The target was RuvC from Fokinia, a nuclease that resolves Holliday junctions in DNA. The site comprised an exposed strand edge and the helices flanking it.

Target sequence: MTYHVIGIDPGLRTTGWAILVKDKQNRNIHHAASGIIQSTNYQDDAERLYHIFAQLKEVIKYFSIDFAAIENTYVNKNAKTSIRLAQTRTAAMLACREHDISIKEYQAKTIKKRISGNGNADKETIMQYICLHLDIKIEEISPKIVMDQSDAIAIALCCISEID

Starting binder sequence: MSKYEIKAKNERDARGGIRFLRKELGIELENIEIDGNVARYEAESAPDFDESYITLPPDEDDNDEGIYEFSIKRID

This is the structural model for those sequences.
Amino acid sequence: MTYHVIGIDPGLRTTGWAILVKDKQNRNIHHAASGIIQSTNYQDDAERLYHIFAQLKEVIKYFSIDFAAIENTYVNKNAKTSIRLAQTRTAAMLACREHDISIKEYQAKTIKKRISGNGNADKETIMQYICLHLDIKIEEISPKIVMDQSDAIAIALCCISEID
Amino acid sequence: MSKYEIKAKNERDARGGIRFLRKELGIELENIEIDGNVARYEAESAPDFDESYITLPPDEDDNDEGIYEFSIKRID
């Protein structure tokens, strides 16, 4: 019997998602799938947000998700960017809500500290700890995956690690 | 039945996509055709994801495990 967690990393150009699975008996955690949702090349915000929403629903449909995890967003000085990130987070939350999935929010420092013991660890260090926790050979991780998806994987790992 | 297409960088990853659908998601696929880095198949319902990266267990006849990269698109 297993728990499935989706980590969601909303962004301006792409939204990252990662699904981790935890076995309830032996408590092993493994990476099931991860990906990105492209949100460029839309001239209409409604169409862009619907695409993000629809893609997340599609992912959730096939993986039987128990919990969703999203990183808390720090409001920056660029109002347009902050609004677009909030819109993207909303699309993700609605996709989860339609499937009655509980959403958990984490601060970046909490995620980093839980994964590596250091709330200020850099991206390379976080990825090394991710590979350790997930029993993934780090030499098999392409730079593209580190760049595009490590944040979503970290968010999911932070959440699923606290589930009994 | 709907028609789907997996696109990957090579045949290994295209076959990895087929294996993922059948074994990890338990989806029944019909009329599977693999042509280089592209696989086509039919299913009653199957994913239509943007870019995806998937960790697969080792093949029984091949100890090759790792991250497989492919995308899936409904084509009908």

The binder, a 76-residue miniprotein, laid its fourth strand along target Ser34 to Ile36, while the preceding loop and first helix covered a hydrophobic patch around target Tyr62 and Phe63. Every structure and outcome here was computed, not measured.

## Position 20

Glutamate in place of Phe20 was predicted to be very harmful. This first-helix residue had rested against target Phe63, and the mutant had no reliable placement on the target. A charge was probably poorly tolerated in that nonpolar setting.

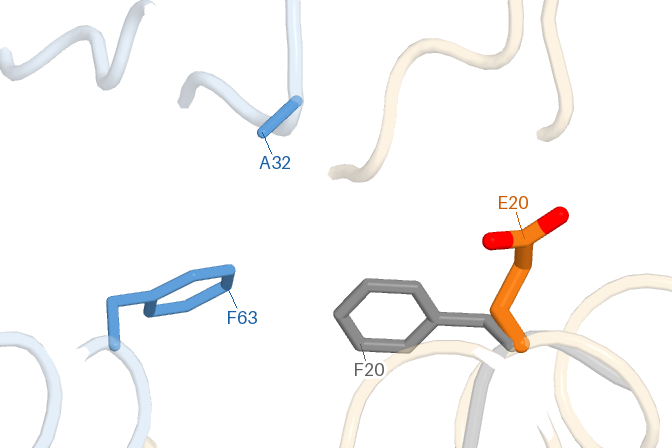
Glutamate in place of Phe20, overlaid on the earlier pose near target Ala32 and Phe63, with the old side chain gray, the new orange and target residues blue. Each close-up shows one of several predicted models, with close polar atoms joined by dashes; the description keeps to bonds found in a majority of the models.

## Position 52

Tyrosine in place of Ser52, in the fourth strand, was inferior by the score. Serine had only grazed target Trp17, Ser34 and Gly35, whereas tyrosine packed against Trp17. Despite that gain, the ring may have been too bulky so close to the paired strands.

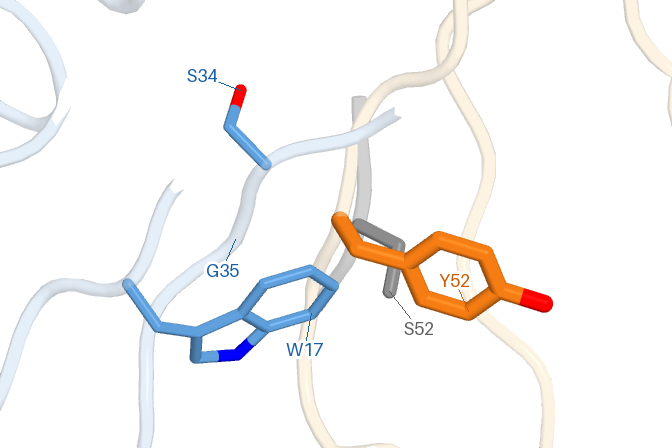
Tyrosine in place of Ser52, with target Trp17, Ser34 and Gly35.

## Positions 47 and 49

Glycine in place of Pro47 with arginine in place of Phe49 was far inferior by the score. Both loop residues had leaned on target Tyr62, and Phe49 also on Glu58, Val59 and Phe63. No dependable pose remained. A looser loop or a charge on the hydrophobic patch could each explain this.

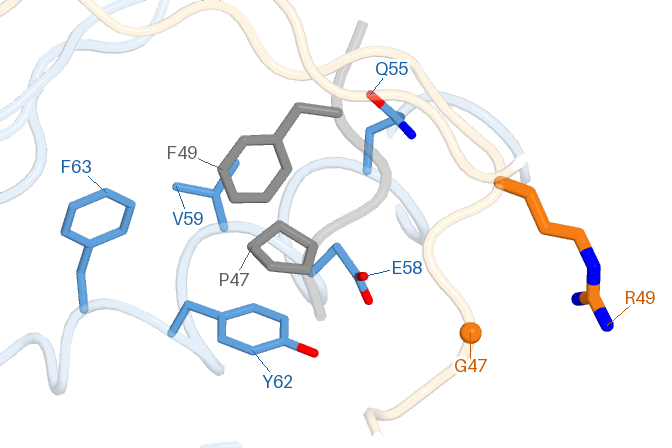
Glycine and arginine in place of Pro47 and Phe49, overlaid on the earlier pose near target Val59, Tyr62 and Phe63.

## Position 52 again

Threonine in place of Ser52 was predicted to be very helpful. It turned serine's glancing contact with target Trp17 into real packing. Binder Asp48 also gained a hydrogen bond to target Gln55, and binder Thr55 traded packing on target His31 for a bond to its backbone. A small, beta-branched side chain probably favored the strand conformation and filled the gap without crowding. This mutant became the working design.

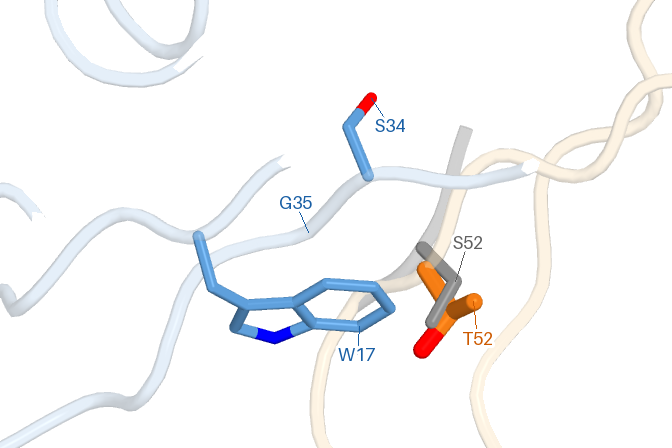
Threonine in place of Ser52, with target Trp17, Ser34 and Gly35.

## Position 50

Asparagine in place of Asp50 was predicted to be harmful. At the loop's end, aspartate had hydrogen-bonded to target His51 and the Gln38 backbone and packed against Ile37 and Gln55. Asparagine kept only a backbone bond to Gln55. The binder shifted, forming different strand pairings and drawing its Phe49 off target Tyr62 and Phe63. The carboxylate, accepting bonds on both oxygens, seemed to fix the register.

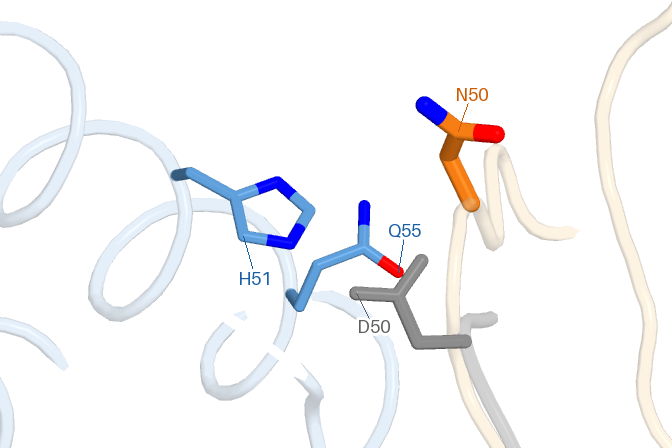
Asparagine in place of Asp50, with target His51 and Gln55 and the old binder overlaid on the new pose.

## Positions 25 and 49

With proline in place of Leu25 and leucine in place of Phe49, the mutant was inferior by the score. Position 25 lost its hold on target Tyr62, and Leu49 merely brushed target Gln55, Glu58 and Val59. The pose moved, bringing binder Phe20 onto target Trp17 and Ala33. Proline may have disturbed the first helix, or leucine underfilled the patch.

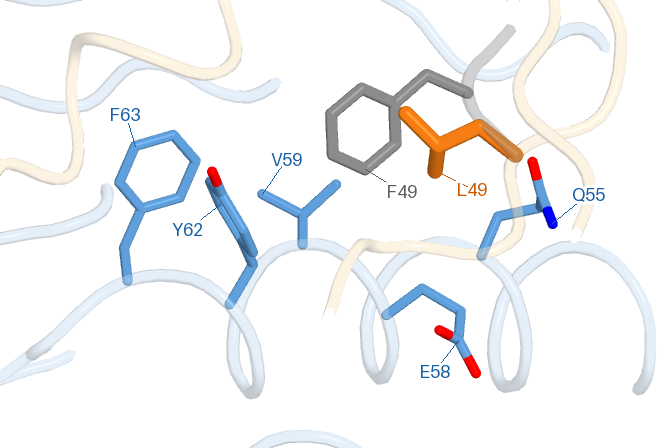
Leucine in place of Phe49, with target Gln55, Glu58, Val59, Tyr62 and Phe63.

## Positions 49 and 51

Valine in place of Phe49 plus aspartate in place of Glu51 was predicted to be severely harmful, leaving the binder's position uncertain. In the fourth strand, Glu51 had paired with and packed on target Ile36 and formed a salt bridge to Lys144, though near the like-charged Asp148. Both replacements shortened side chains, so either may have fallen short of its partners.

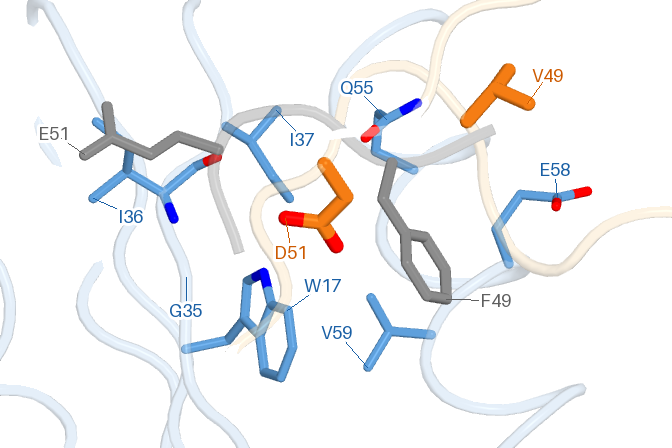
Valine and aspartate in place of Phe49 and Glu51, overlaid on the earlier pose near target Ile36, Gln55 and Val59.

## Positions 55 and 73

Tyrosine in place of Thr55 and proline in place of Lys73 together were greatly inferior by the score. Thr55 had hydrogen-bonded to target His31 and paired with Ala32, while Lys73 had just grazed target Gln55. The mutant found no convincing pose. Tyrosine may have crowded His31, or proline disrupted the binder's fifth strand.

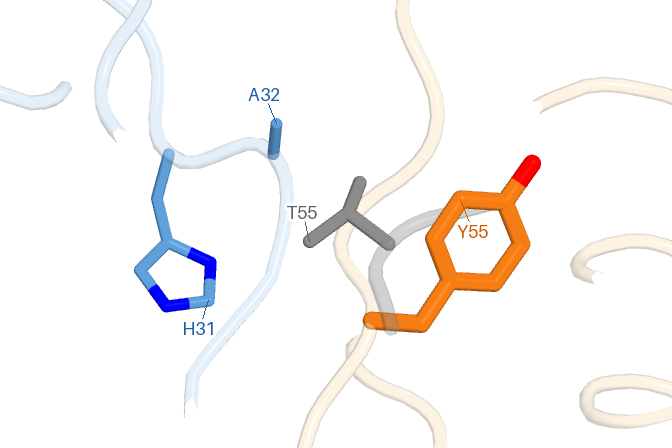
Tyrosine in place of Thr55, with target His31 and Ala32.

## Positions 53 and 54

Glutamine in place of Tyr53 with tyrosine in place of Ile54 was predicted to be strongly harmful. Gln53 kept the backbone pairing with target Ser34 and the Ile145 contact, but replaced packing on Ser34 and Gln149 with a hydrogen bond to Gln149. Ile54 had nestled against target Ala33 and Phe63, whereas Tyr54 only skimmed Ala32 and Ala33. Poorer packing along the strand was a plausible cause.

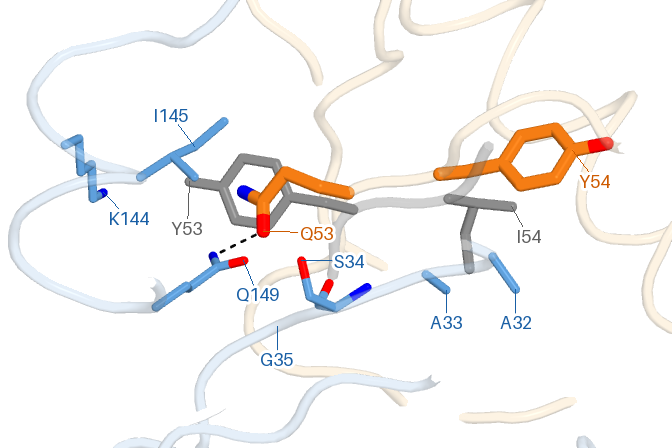
Glutamine and tyrosine in place of Tyr53 and Ile54, with target Ala33, Ser34, Ile145 and Gln149.

## Positions 52 and 55

Valine in place of Thr52 combined with serine in place of Thr55 was superior by the score. Valine kept the packing on target Trp17, suggesting that shape mattered more there than a hydroxyl. Serine preserved the bonds to target His31 and Ala32 and added packing on both. Neither replacement could be credited alone, and both entered the working design.

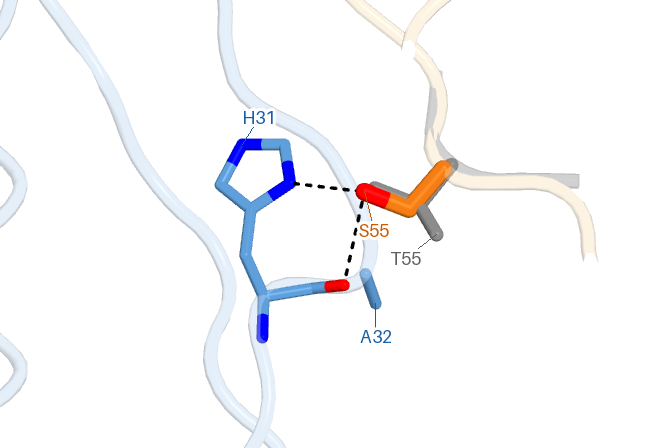
Serine in place of Thr55, with target His31 and Ala32.

## Position 49

Tryptophan in place of Phe49 was predicted to be harmful. It still covered target Val59, Tyr62 and Phe63 but lost Glu58, and binder Asp50 stopped packing against target Gln55. The larger ring perhaps nudged the loop, which new contacts elsewhere did not offset.

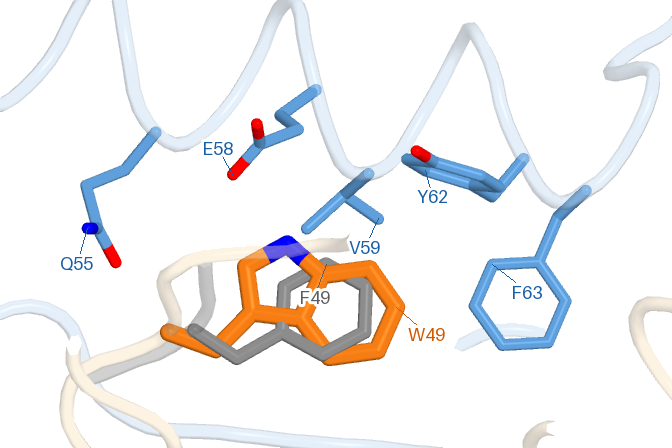
Tryptophan in place of Phe49, with target Glu58, Val59, Tyr62 and Phe63.

## Position 57

Leucine in place of Pro57 was predicted to be harmless, though no improvement. Neither residue made lasting contact with the target from this loop, and the working design kept proline.

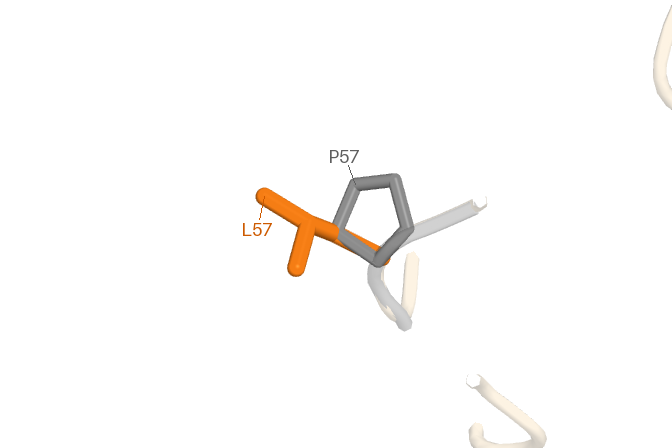
Leucine in place of Pro57, with no target residue near enough to draw.

## Positions 49 and 54

Tryptophan in place of Phe49, joined by valine in place of Ile54, was inferior by the score. This time tryptophan retained all of phenylalanine's partners, yet binder Asp50 again lost its packing on target Gln55. The shorter valine also loosened the contact with target Ala33. Since tryptophan alone had been unfavorable, valine's share remained unclear.

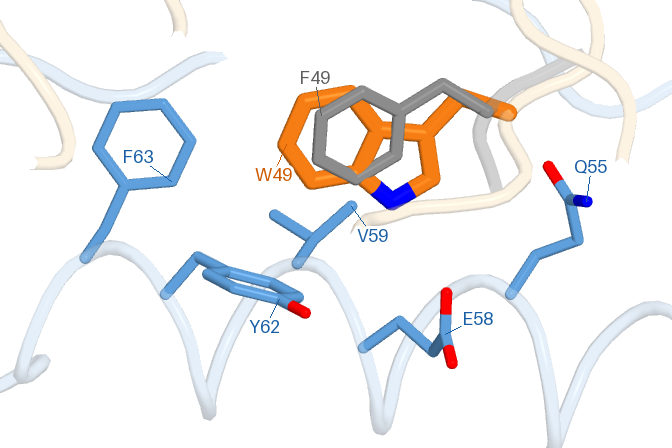
Tryptophan in place of Phe49, with target Gln55, Glu58, Val59, Tyr62 and Phe63.

## Positions 20 and 47

Isoleucine in place of both Phe20 and Pro47 was predicted to be highly harmful. The original residues had sat against target Phe63 and Tyr62 respectively, and the mutant could not be placed with confidence. Hydrophobicity alone seemed insufficient, so the aromatic ring, proline's rigidity or both may have mattered.

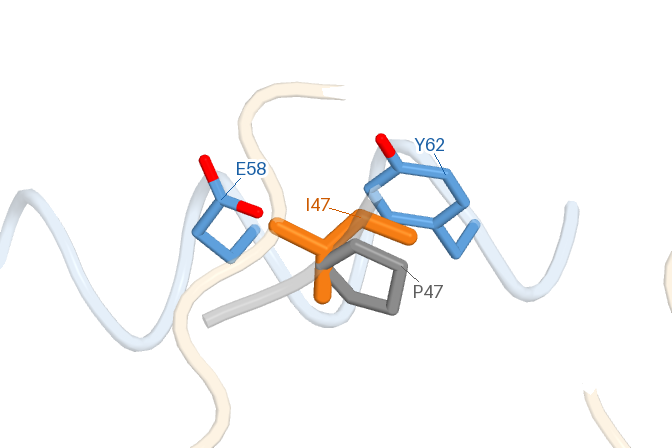
Isoleucine in place of Pro47, overlaid on the earlier pose near target Glu58 and Tyr62.

## Position 45

Aspartate in place of Ser45 was neither superior nor inferior by the score. It kept this loop's hydrogen bond to target Tyr62 and added a salt bridge to Lys61. Such a pair, if exposed to water, often contributes little. Serine was retained.

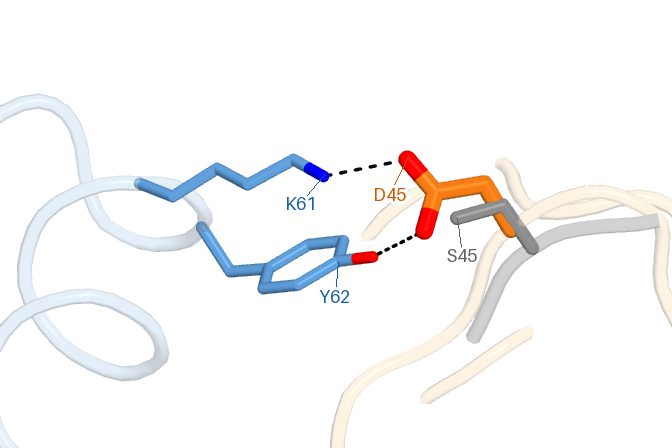
Aspartate in place of Ser45, with target Lys61 and Tyr62.

## Position 25

Phenylalanine in place of Leu25 was predicted to be harmful. From the first helix it reached target Phe63 as well as leucine's partner, Tyr62, and binder Tyr53 gained a hydrogen bond to target Lys144. These added contacts did not explain the decline.

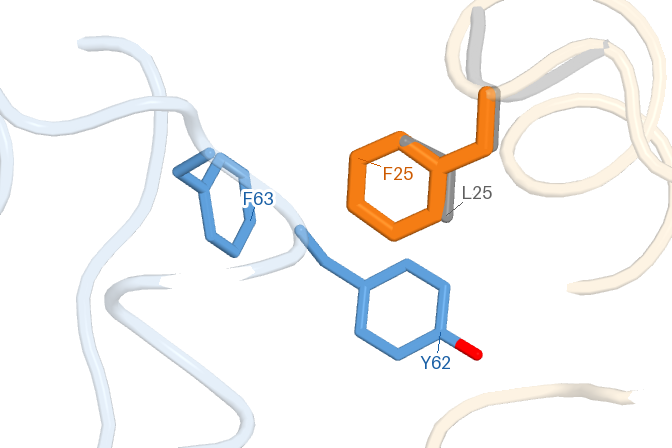
Phenylalanine in place of Leu25, with target Tyr62 and Phe63.

## Positions 51 and 55

Glycine in place of Glu51 with threonine in place of Ser55 proved inferior by the score. Glycine kept the backbone pairing with target Ile36 but lost the side-chain packing and the Lys144 salt bridge. Threonine kept its hydrogen bonds but no longer packed on target His31. Glycine, a poor strand former, looked the likelier cause, though it was never tested alone.

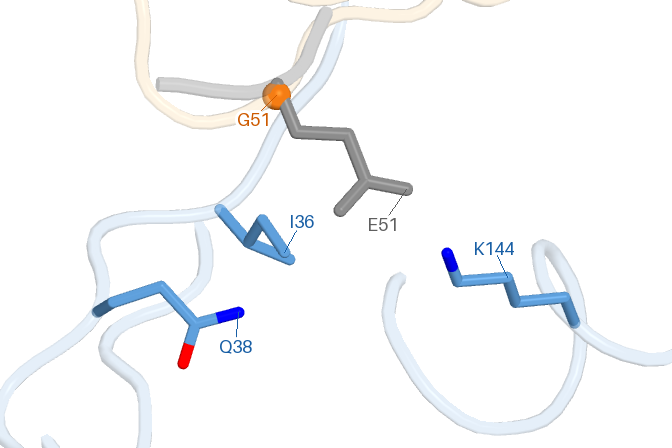
Glycine in place of Glu51, with target Ile36, Gln38 and Lys144.

## What the predictions favored

The best design carried valine in place of Ser52 and serine in place of Thr55. It was far superior to the start by the score, with a confidently modelled interface.

Final binder sequence: MSKYEIKAKNERDARGGIRFLRKELGIELENIEIDGNVARYEAESAPDFDEVYISLPPDEDDNDEGIYEFSIKRID

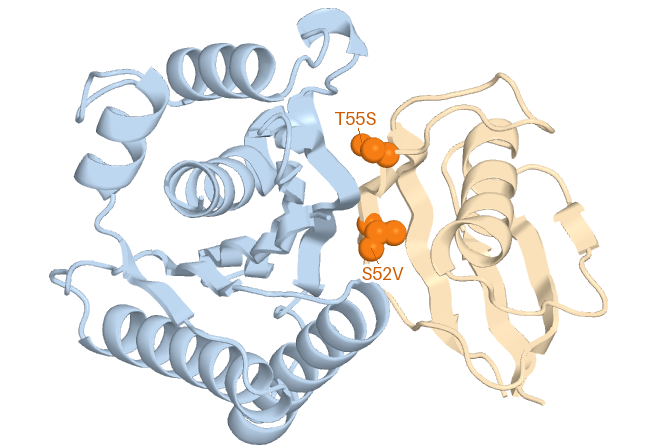
The final complex, with the target pale blue, the binder pale orange and side chains differing from the start as orange spheres.

The predictions favored a binder strand paired along target Ala32 to Ile36. It carried a small branched residue at 52 against target Trp17 and a small hydroxyl at 55 beside target His31. Glu51 reaching target Lys144, Tyr53 on target Ile145 and Gln149, and Ile54 on target Ala33 completed it, although these were only changed in combinations.

In the loop, the models preferred aspartate at 50 for target His51 and the Gln38 backbone, and phenylalanine at 49 for the patch of target Val59, Tyr62 and Phe63. Binder Phe20, Leu25 and Pro47 surrounded that patch, while positions 45 and 57 tolerated the replacements tried.

The predictions argued against putting a charge at 20, neutralizing Asp50, or adding aromatic bulk at 25, 49 or 52, even where it created contacts.